# Fitting a minibinder to the acetyltransferase YjaB

How do you cover a surface that is oily in some places and charged in others? Nonpolar side chains benefit from being buried, while charged groups and exposed backbone need new partners when they lose their water. This site on YjaB, a peptidyl-lysine N-acetyltransferase from Escherichia coli, posed both problems at once.

Here was the target: MVISIRRSRHEEGEELVAIWCRSVDATHDFLSAEYRTELEDLVRSFLPEAPLWVAVNERDQPVGFMLLSGQHMDALFIDPDVRGCGVGRVLVEHALSMAPELTTNVNEQNEQAVGFYKKVGFKVTGRSEVDDLGKPYPLLNLAYVGA

And here was the starting minibinder, 94 residues long: PEELIRRIERKLDALGITDPTDRQVVLAAVRLAAKEGASEEIIEAAIDDKLEPLFQLGMPFPTHGSAFGFGPHLARFYVIMQAVLEYMREAERQ

Predicted structure:
Amino acid sequence: MVISIRRSRHEEGEELVAIWCRSVDATHDFLSAEYRTELEDLVRSFLPEAPLWVAVNERDQPVGFMLLSGQHMDALFIDPDVRGCGVGRVLVEHALSMAPELTTNVNEQNEQAVGFYKKVGFKVTGRSEVDDLGKPYPLLNLAYVGA
Amino acid sequence: PEELIRRIERKLDALGITDPTDRQVVLAAVRLAAKEGASEEIIEAAIDDKLEPLFQLGMPFPTHGSAFGFGPHLARFYVIMQAVLEYMREAERQ
């Protein structure tokens, strides 16, 4: 699969929400049903408007996306149907081309994502007991140091 | 619409908010609020109320990152949209 990176289009919002939903449901089974529903509602209003970088296949169809702010990657989501195809690595490489001191965060309980980030060259630099909305879902802080 | 965006951009400039993603998240909330029927007066009131605190106060949210990978952006977007809704409800009572 050949992966290209481009900006998201407003019209892709529902498709990106679908990628988010599939990704979270595959990797975040530790969330309460109530919190998962609240997050989906917030994400559905946000993603159509968000300034995302999107990974697309040869048919220009989104297969993953990220949100990058300065040196921090604030979001990285990959369609689980294309896991292991290098989509995450290509998005991280794109982010590094713009932010060489790249940082990110990940739920401590998301073991697959923690493993991915360590494999591509991140190391744990800290931990927060709560997530961005103050919910009791601990985050690991990660900084890129090189594979 | 275009004039509102320019006024919001000047407010962003005045606060030294120069990161393109930070700016685009604020403008995304403004555009959504307008699409949902908020007047420009209400949108500007919400922005004037919330913009500086969201970017200049050391609030707990900015250093955590998101459980779902959106960092401070989802929280900032949410706070602006909630402020718009509050101002709309206040306007209805008047």
């Amino acid at each position: 699969m050949v992966i290209s990176i481009r900006r998201s289009r407003h019209e892709e919002g529902e498709e990106l929400v679908a990628i988010w939903c599939r990704s979270v449901d595959a990797t975040h089974d530790f969330l309460s049903a109530e919190y998962r529903t609240e997050l989906e509602d917030l994400v559905r209003s946000f993603l159509p408007e968000a300034p995302l970088w999107v990974a697309v296949n040869e048919r220009d169809q989104p297969v993953g996306f990220m949100l990058l702010s300065g040196q921090h990657m604030d979001a990285l989501f990959i369609d689980p149907d294309v896991r292991g195809c290098g989509v995450g690595r290509v998005l991280v490489e794109h982010a590094l081309s713009m932010a060489p001191e790249l940082t990110t965060n990940v739920n401590e309980q998301n073991e697959q994502a923690v493993g991915f980030y360590k494999k591509v060259g991140f190391k744990v630099t800290g931990r927060s007991e709560v997530d961005d909305l103050g919910k009791p879902y601990p985050l690991l802080n990660l900084a890129y140091v090189g594979a | 619409p275009e004039e509102l965006i320019r006024r919001i951009e000047r407010k962003l400039d005045a606060l030294g908010i120069t990161d393109p993603t930070d700016r685009q998240v604020v403008l995304a909330a403004v555009r959504l609020a307008a699409k949902e029927g908020a007047s420009e007066e209400i949108i500007e009131a919400a922005i004037d109320d919330k913009l500086e605190p969201l970017f200049q106060l050391g609030m707990p949210f900015p250093t955590h990152g998101s459980a779902f990978g959106f960092g401070p952006h989802l929280a900032r977007f949410y706070v602006i949209m909630q402020a718009v809704l509050e101002y709309m409800r206040e306007a209805e009572r008047q």

Nothing here was measured: every structure and every effect on binding came from a computational prediction. Each variant was made from the best design so far, which I'll call the working design, and compared with it. Mutations always refer to the binder.

## 1. p.Ser66Tyr, p.Phe77Leu and p.Leu85Arg

With these mutations, predicted binding improved over the starting design. In binder helix 5, Leu85 had lacked a steady partner, whereas arginine formed a salt bridge with the target's Glu38. Position 77 traded target Ser45 and Phe46 for Leu42. In helix 4, the new tyrosine kept a backbone hydrogen bond to target Asp132 and added packing against that residue and Asn105.

Charge pairing and broader packing were both plausible contributors, but they arrived together. This variant became the working design.

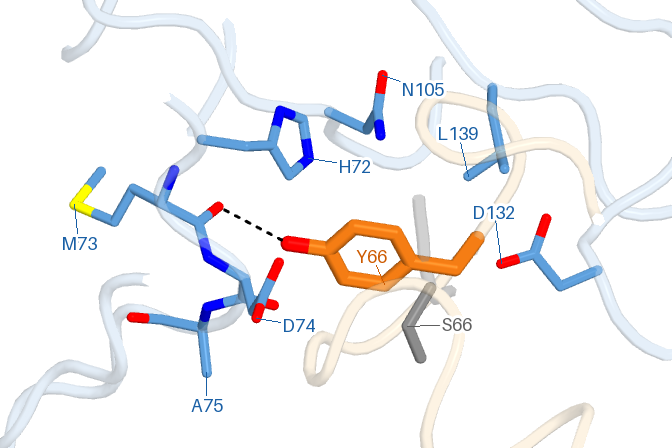
The p.Ser66Tyr mutation, with the old side chain in gray, the new one in orange, and target residues including Asn105 and Asp132 in blue. Only one of the repeated predictions is pictured each time, with dashes for its possible hydrogen bonds; the text counts only contacts that most of the models share.

## 2. p.Gln24Phe, p.Tyr66Asn and p.Gly69Ser

This change was predicted to be neutral for binding. The binder's Phe24 added target Ala50 to the glutamine's contacts, and its Asn66 hydrogen-bonded to target His72. At loop position 69, where glycine had only grazed the surface, serine bonded to the backbones of target Ala75 and Asn105. New hydrogen bonds may merely repay the cost of displacing water. The working design stayed as it was.

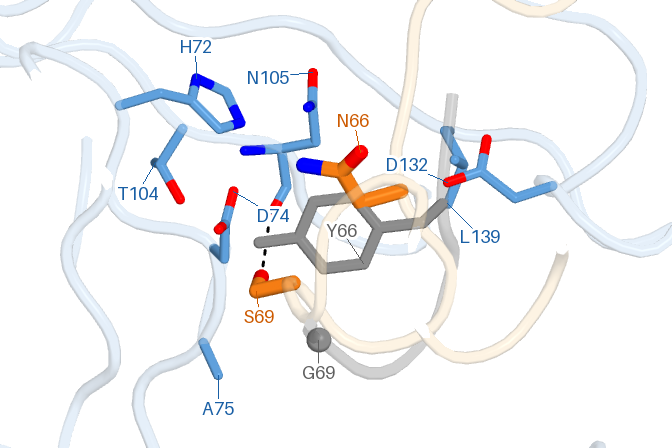
The p.Tyr66Asn and p.Gly69Ser mutations beside target His72, Ala75, Asn105 and Asp132.

## 3. p.Leu27Ile

For p.Leu27Ile, the computed change in binding was a decrease. Neither side chain at this helix 2 position touched the target steadily. Nearby, binder Arg31 exchanged a hydrogen bond to the backbone of target Ser45 for a salt bridge with Glu49. The contacts offered no clear explanation, and the variant was set aside.

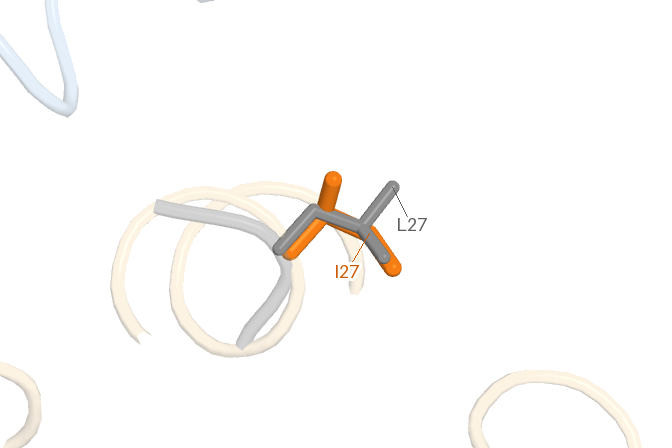
The p.Leu27Ile mutation, with no target residue near enough to draw.

## 4. p.Gln24Ala

With p.Gln24Ala, predicted binding improved greatly over the working design. Alanine lay against target Phe46 and Glu49, just as glutamine had. The gains came from its neighbors in helix 2: binder Pro20 reached target Pro51, while binder Leu27 and Arg31 engaged target Glu49, by packing and by a salt bridge respectively.

My reading is that a small, helix-favoring residue let the whole helix settle better against the target. The mutation was kept.

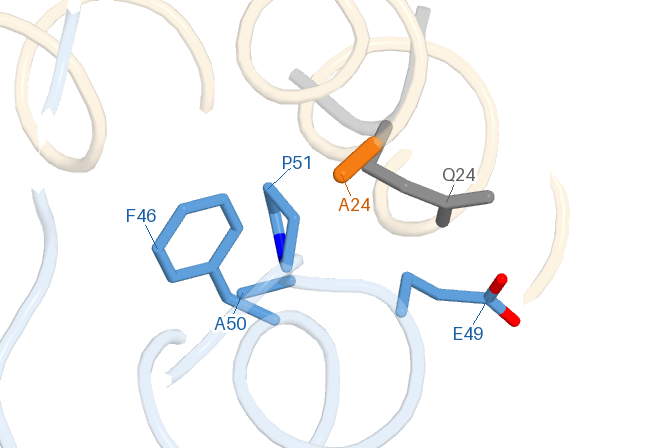
The p.Gln24Ala mutation facing target Phe46, Glu49, Ala50 and Pro51.

## 5. p.Leu27Ile, p.Gly65Leu and p.Ala67Leu

This change was predicted to help binding. In helix 4, the binder's Ala67 had only brushed target Asn107. Leucine rested against Asn107, Tyr137 and Leu139, and its backbone hydrogen-bonded to target His28. Position 65 remained marginal, and position 27 kept its contact with target Glu49.

The added nonpolar coverage at 67 seemed the likeliest contributor, though it was never tested alone. All three mutations went forward, including the isoleucine that had fared worse by itself.

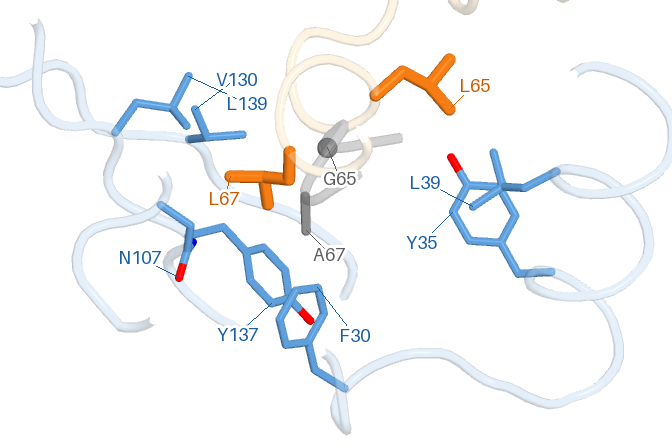
The p.Ala67Leu and p.Gly65Leu mutations among target Tyr35, Leu39, Asn107, Tyr137 and Leu139.

## 6. p.Leu67Ser, p.Leu77Gln and p.Tyr78Leu

For this trio, the computed change in binding was essentially none. The binder's Ser67 left the leucine's patch for target Asp132. Its Gln77 stayed on target Leu42, adding hydrogen bonds to that backbone and to Ser45, while position 78 moved from target Glu38 and Leu42 to Leu133. Gains may have offset losses, so leucine at 67 did not look indispensable. None was kept.

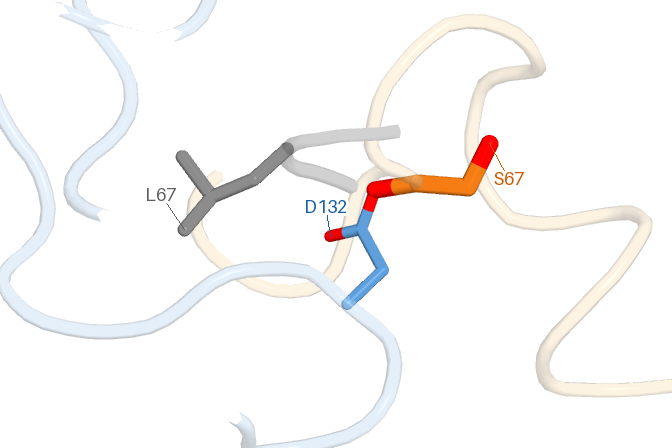
The p.Leu67Ser mutation near target Asp132, with the old binder laid onto the new pose.

## 7. p.Phe70Met

With p.Phe70Met, predicted binding deteriorated versus the working design. From a binder loop, Phe70 had reached into a hydrophobic pocket lined by target Trp20, Val43, Phe46, Leu47, Phe65, Ala75 and Phe77. Methionine preserved the backbone hydrogen bond with target Asp74 but lost Trp20 and Phe65, and the pose shifted.

A flexible chain apparently filled this aromatic pocket less well than a broad, rigid ring. Phenylalanine stayed.

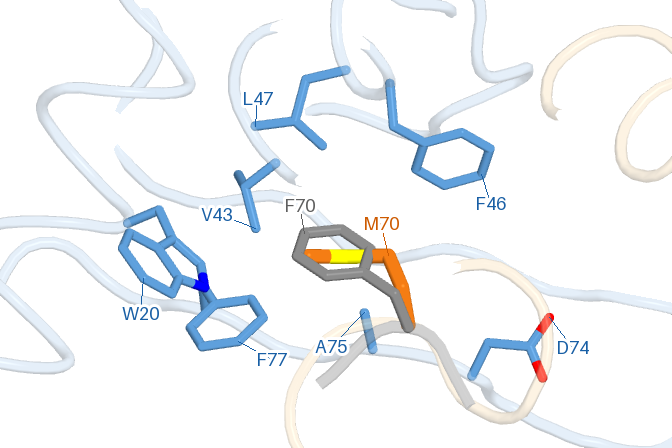
The p.Phe70Met mutation amid target Trp20, Val43, Phe46, Leu47 and Phe77.

## 8. p.Thr21Trp, p.Gly69Met and p.Phe70Tyr

This change was predicted to hurt binding severely. The binder could not be placed reliably, so I have no new contacts to describe. Its Thr21 had rested on target Phe46, Pro51 and Leu67, and its Gly69 had sat next to the pocket-filling ring. Every mutation added bulk, and tyrosine brought a hydroxyl to a nonpolar site. Crowding was therefore a reasonable guess, with no single culprit. The variant was dropped.

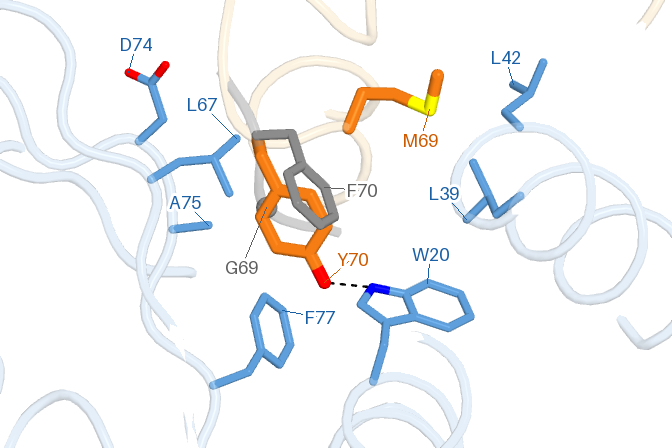
The p.Phe70Tyr and p.Gly69Met mutations with target Trp20, Asp74, Ala75 and Phe77.

## 9. p.Thr63Tyr, p.His64Asn and p.Phe68Tyr

For these helix 4 mutations, the modelled change in binding was a decrease. The binder's His64 had packed against target Tyr35 and hydrogen-bonded to it; asparagine offered only a backbone bond to target Asp132, which binder Tyr63 also touched. At 68, tyrosine retained the old contacts and added packing with target Trp20 and Val24.

So extra contacts did not guarantee a gain. Burying a hydroxyl may have been costly, but the effects were inseparable. The working design stood.

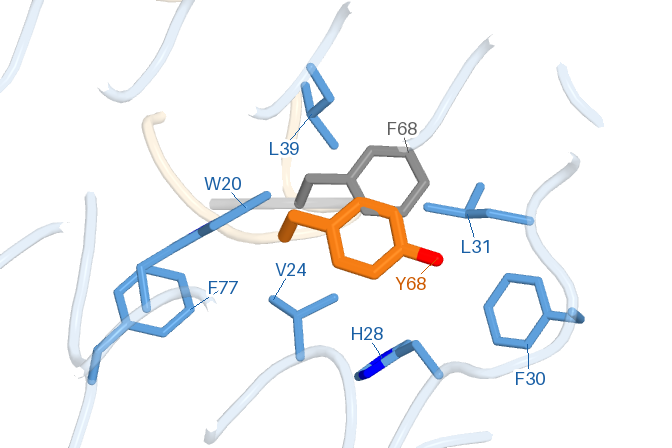
The p.Phe68Tyr mutation against target Trp20, Val24, His28, Phe30, Leu31 and Leu39.

## 10. p.His64Ala, p.Phe68Ser and p.His73Leu

With these mutations, expected binding deteriorated versus the working design. Serine at 68 kept the backbone bond to target Trp20 but surrendered the ring's packing with His28, Phe30, Leu31 and Leu39. Alanine at 64 lost the hydrogen bond to target Tyr35, and leucine at 73, in helix 5, lost the one to target Asp74. Both kinds of loss could have mattered, and nothing was carried forward.

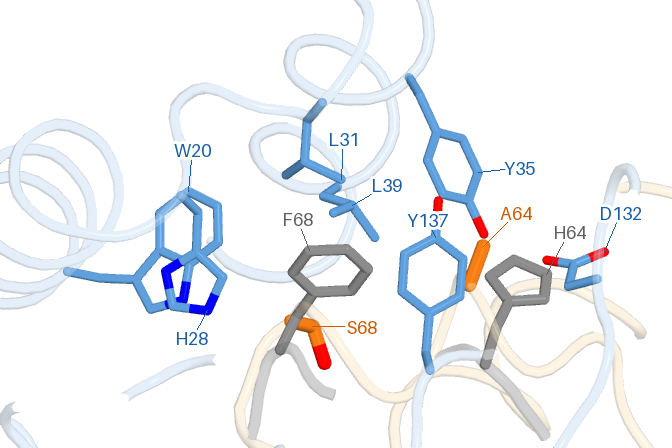
The p.His64Ala and p.Phe68Ser mutations near target Trp20, His28, Tyr35 and Asp132.

## 11. p.Arg31His, p.His73Leu and p.Leu74Tyr

This change hurt predicted binding badly. At binder position 31, the salt bridge with target Glu49 gave way to a hydrogen bond and packing. Leucine at 73 again could not hydrogen-bond to target Asp74, and tyrosine at 74 touched target Leu39 and Leu42 instead of Leu42 and Val43. Poorer partners for the target's acids may have combined with awkward bulk. The variant was discarded.

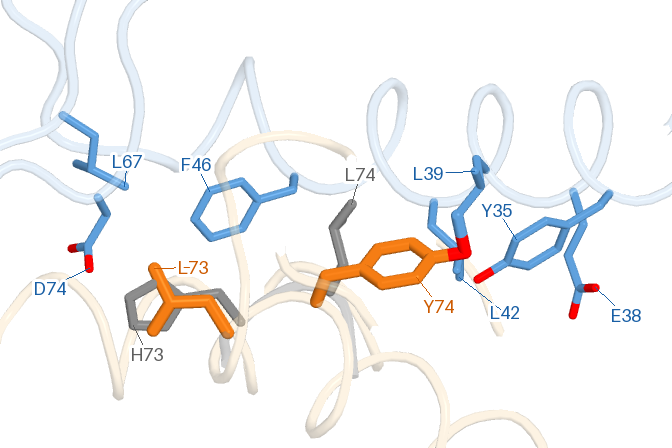
The p.His73Leu and p.Leu74Tyr mutations beside target Leu39, Leu42, Phe46 and Asp74.

## 12. p.Ala24Val, p.His64Asn and p.Phe70Arg

For this set, the computed change in binding was a large decrease. Arginine at 70 lost the entire pocket and the backbone bond to target Asp74, lying against target His72 in a shifted pose. Valine at 24 touched target Phe46 as well as Glu49, and asparagine at 64 left target Tyr35 and Asp132 for Val130.

The price of burying a charge made arginine my main suspect, although its companions may have contributed. None was retained.

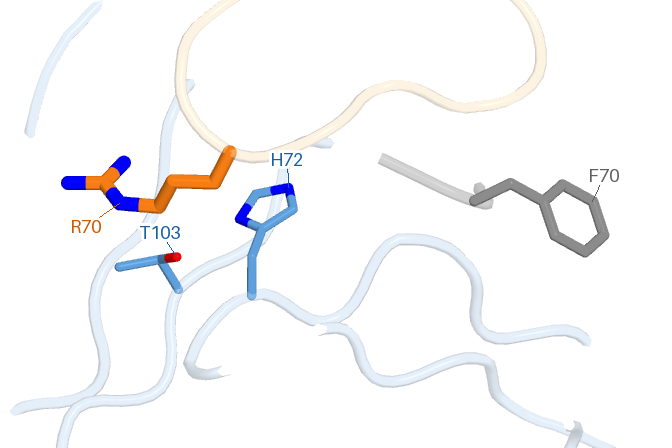
The p.Phe70Arg mutation near target His72 and Thr103, with the old binder laid onto the new pose.

## 13. p.Phe61Leu

With p.Phe61Leu, predicted binding improved slightly over the working design. Neither residue at this binder loop position made lasting contact with the target, so the interface did not explain the small gain. The mutation joined the working design.

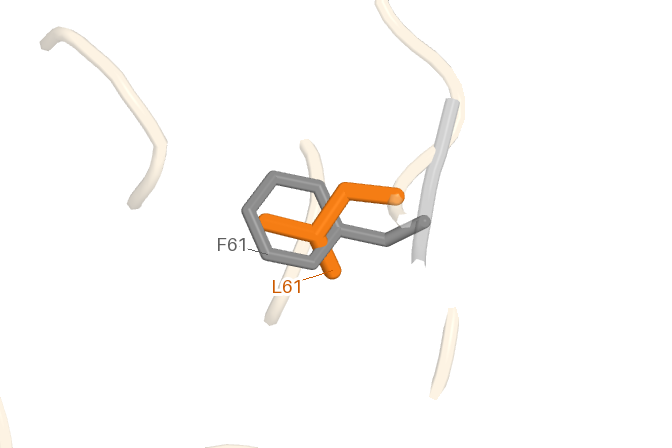
The p.Phe61Leu mutation, with no target residue within drawing distance.

## 14. p.Phe68Met

The p.Phe68Met change was neutral for modelled binding. Methionine kept target His28 and Leu39, gave up Tyr35 and the backbone bond to Trp20, and settled against Trp20, Val24 and Leu31. Recall that the same substitution had been costly at binder position 70. This patch appeared more forgiving about shape. With nothing gained, phenylalanine remained.

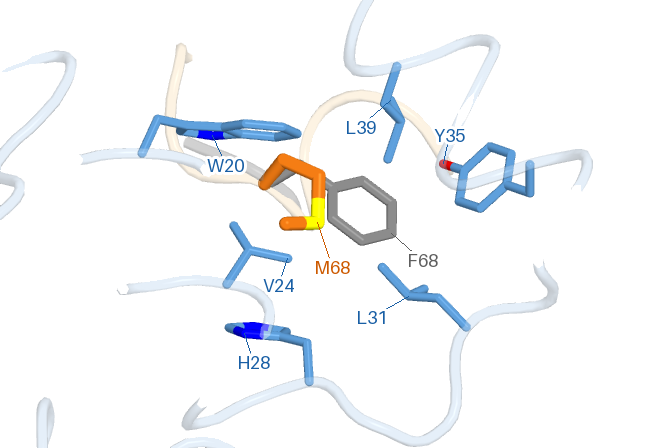
The p.Phe68Met mutation among target Trp20, Val24, His28, Leu31, Tyr35 and Leu39.

## 15. p.Ala28Gln, p.Arg31His and p.Met81Gly

For these mutations, the predicted change in binding was a steep decrease. Glutamine at 28 gained a hydrogen bond to the backbone of target Ser45 but lost Phe46. Histidine at 31 had no stable contact to replace the salt bridge, and binder Ala24 and Ile27 also came off target Glu49. Glycine at 81 removed a faint contact with target Leu42.

Perhaps the longer side chain at 28 unseated helix 2 just as it lost its charge pairing; glycine might also have loosened the fold. The working design was unchanged.

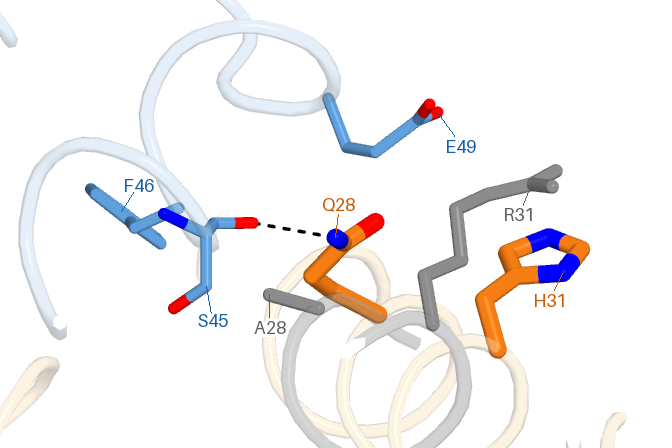
The p.Ala28Gln and p.Arg31His mutations opposite target Ser45, Phe46 and Glu49.

## 16. p.Thr63Ser, p.His64Phe and p.Phe68Val

With these mutations, predicted binding held steady versus the working design. Valine at 68 kept target Leu39 and the backbone bond to Trp20 but lost His28 and Tyr35. Phenylalanine at 64 retained only target Asp132. Serine at 63 engaged target Val130 and the backbone of Asp131, which threonine had scarcely reached, and may have compensated. The variant was not adopted.

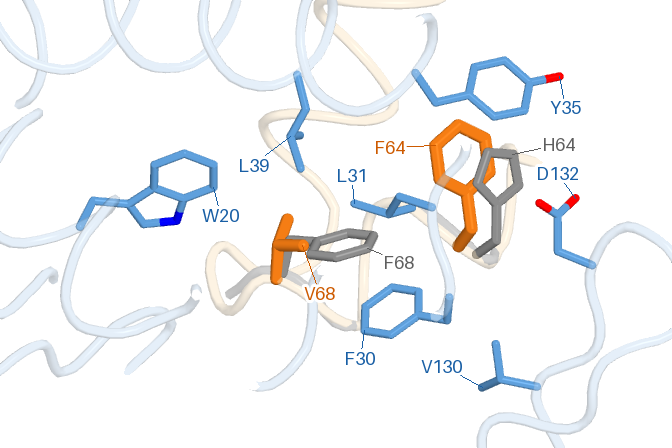
The p.Phe68Val and p.His64Phe mutations near target Trp20, Tyr35, Leu39 and Asp132.

## What the predictions favored

The best design overall was variant 13, predicted to bind far better than the start, with a confidently modelled interface. It carried p.Gln24Ala, p.Leu27Ile, p.Phe61Leu, p.Gly65Leu, p.Ser66Tyr, p.Ala67Leu, p.Phe77Leu and p.Leu85Arg.

Here was its sequence: PEELIRRIERKLDALGITDPTDRAVVIAAVRLAAKEGASEEIIEAAIDDKLEPLFQLGMPLPTHLYLFGFGPHLARLYVIMQAVREYMREAERQ

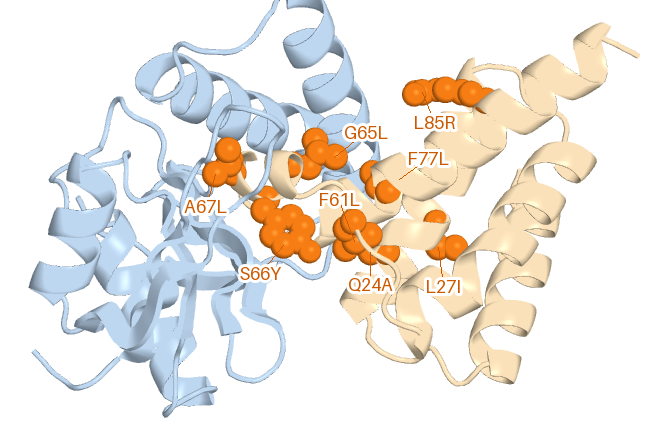
The whole final complex, with the target in pale blue, the binder in pale orange, and side chains that differ from the start as orange spheres.

So what did this target want? The predictions favored phenylalanine at binder position 70, filling the aromatic pocket while the loop backbone paired with target Asp74. Along helix 2, they favored alanine at 24 and, less certainly, a small residue at 28. Position 68 accepted nonpolar side chains of several shapes, and leucine at 67 was a plausible but replaceable way to cover target Tyr137 and Leu139.

Around that core, the favored design paired binder Arg31, His73 and Arg85 with target Glu49, Asp74 and Glu38 respectively, though the evidence for each came from combined mutations. The predictions argued against variants that stripped the partners from Glu49 or Asp74, against combinations adding bulk at binder positions 21, 28 or 74, and most consistently against replacing the phenylalanine at 70.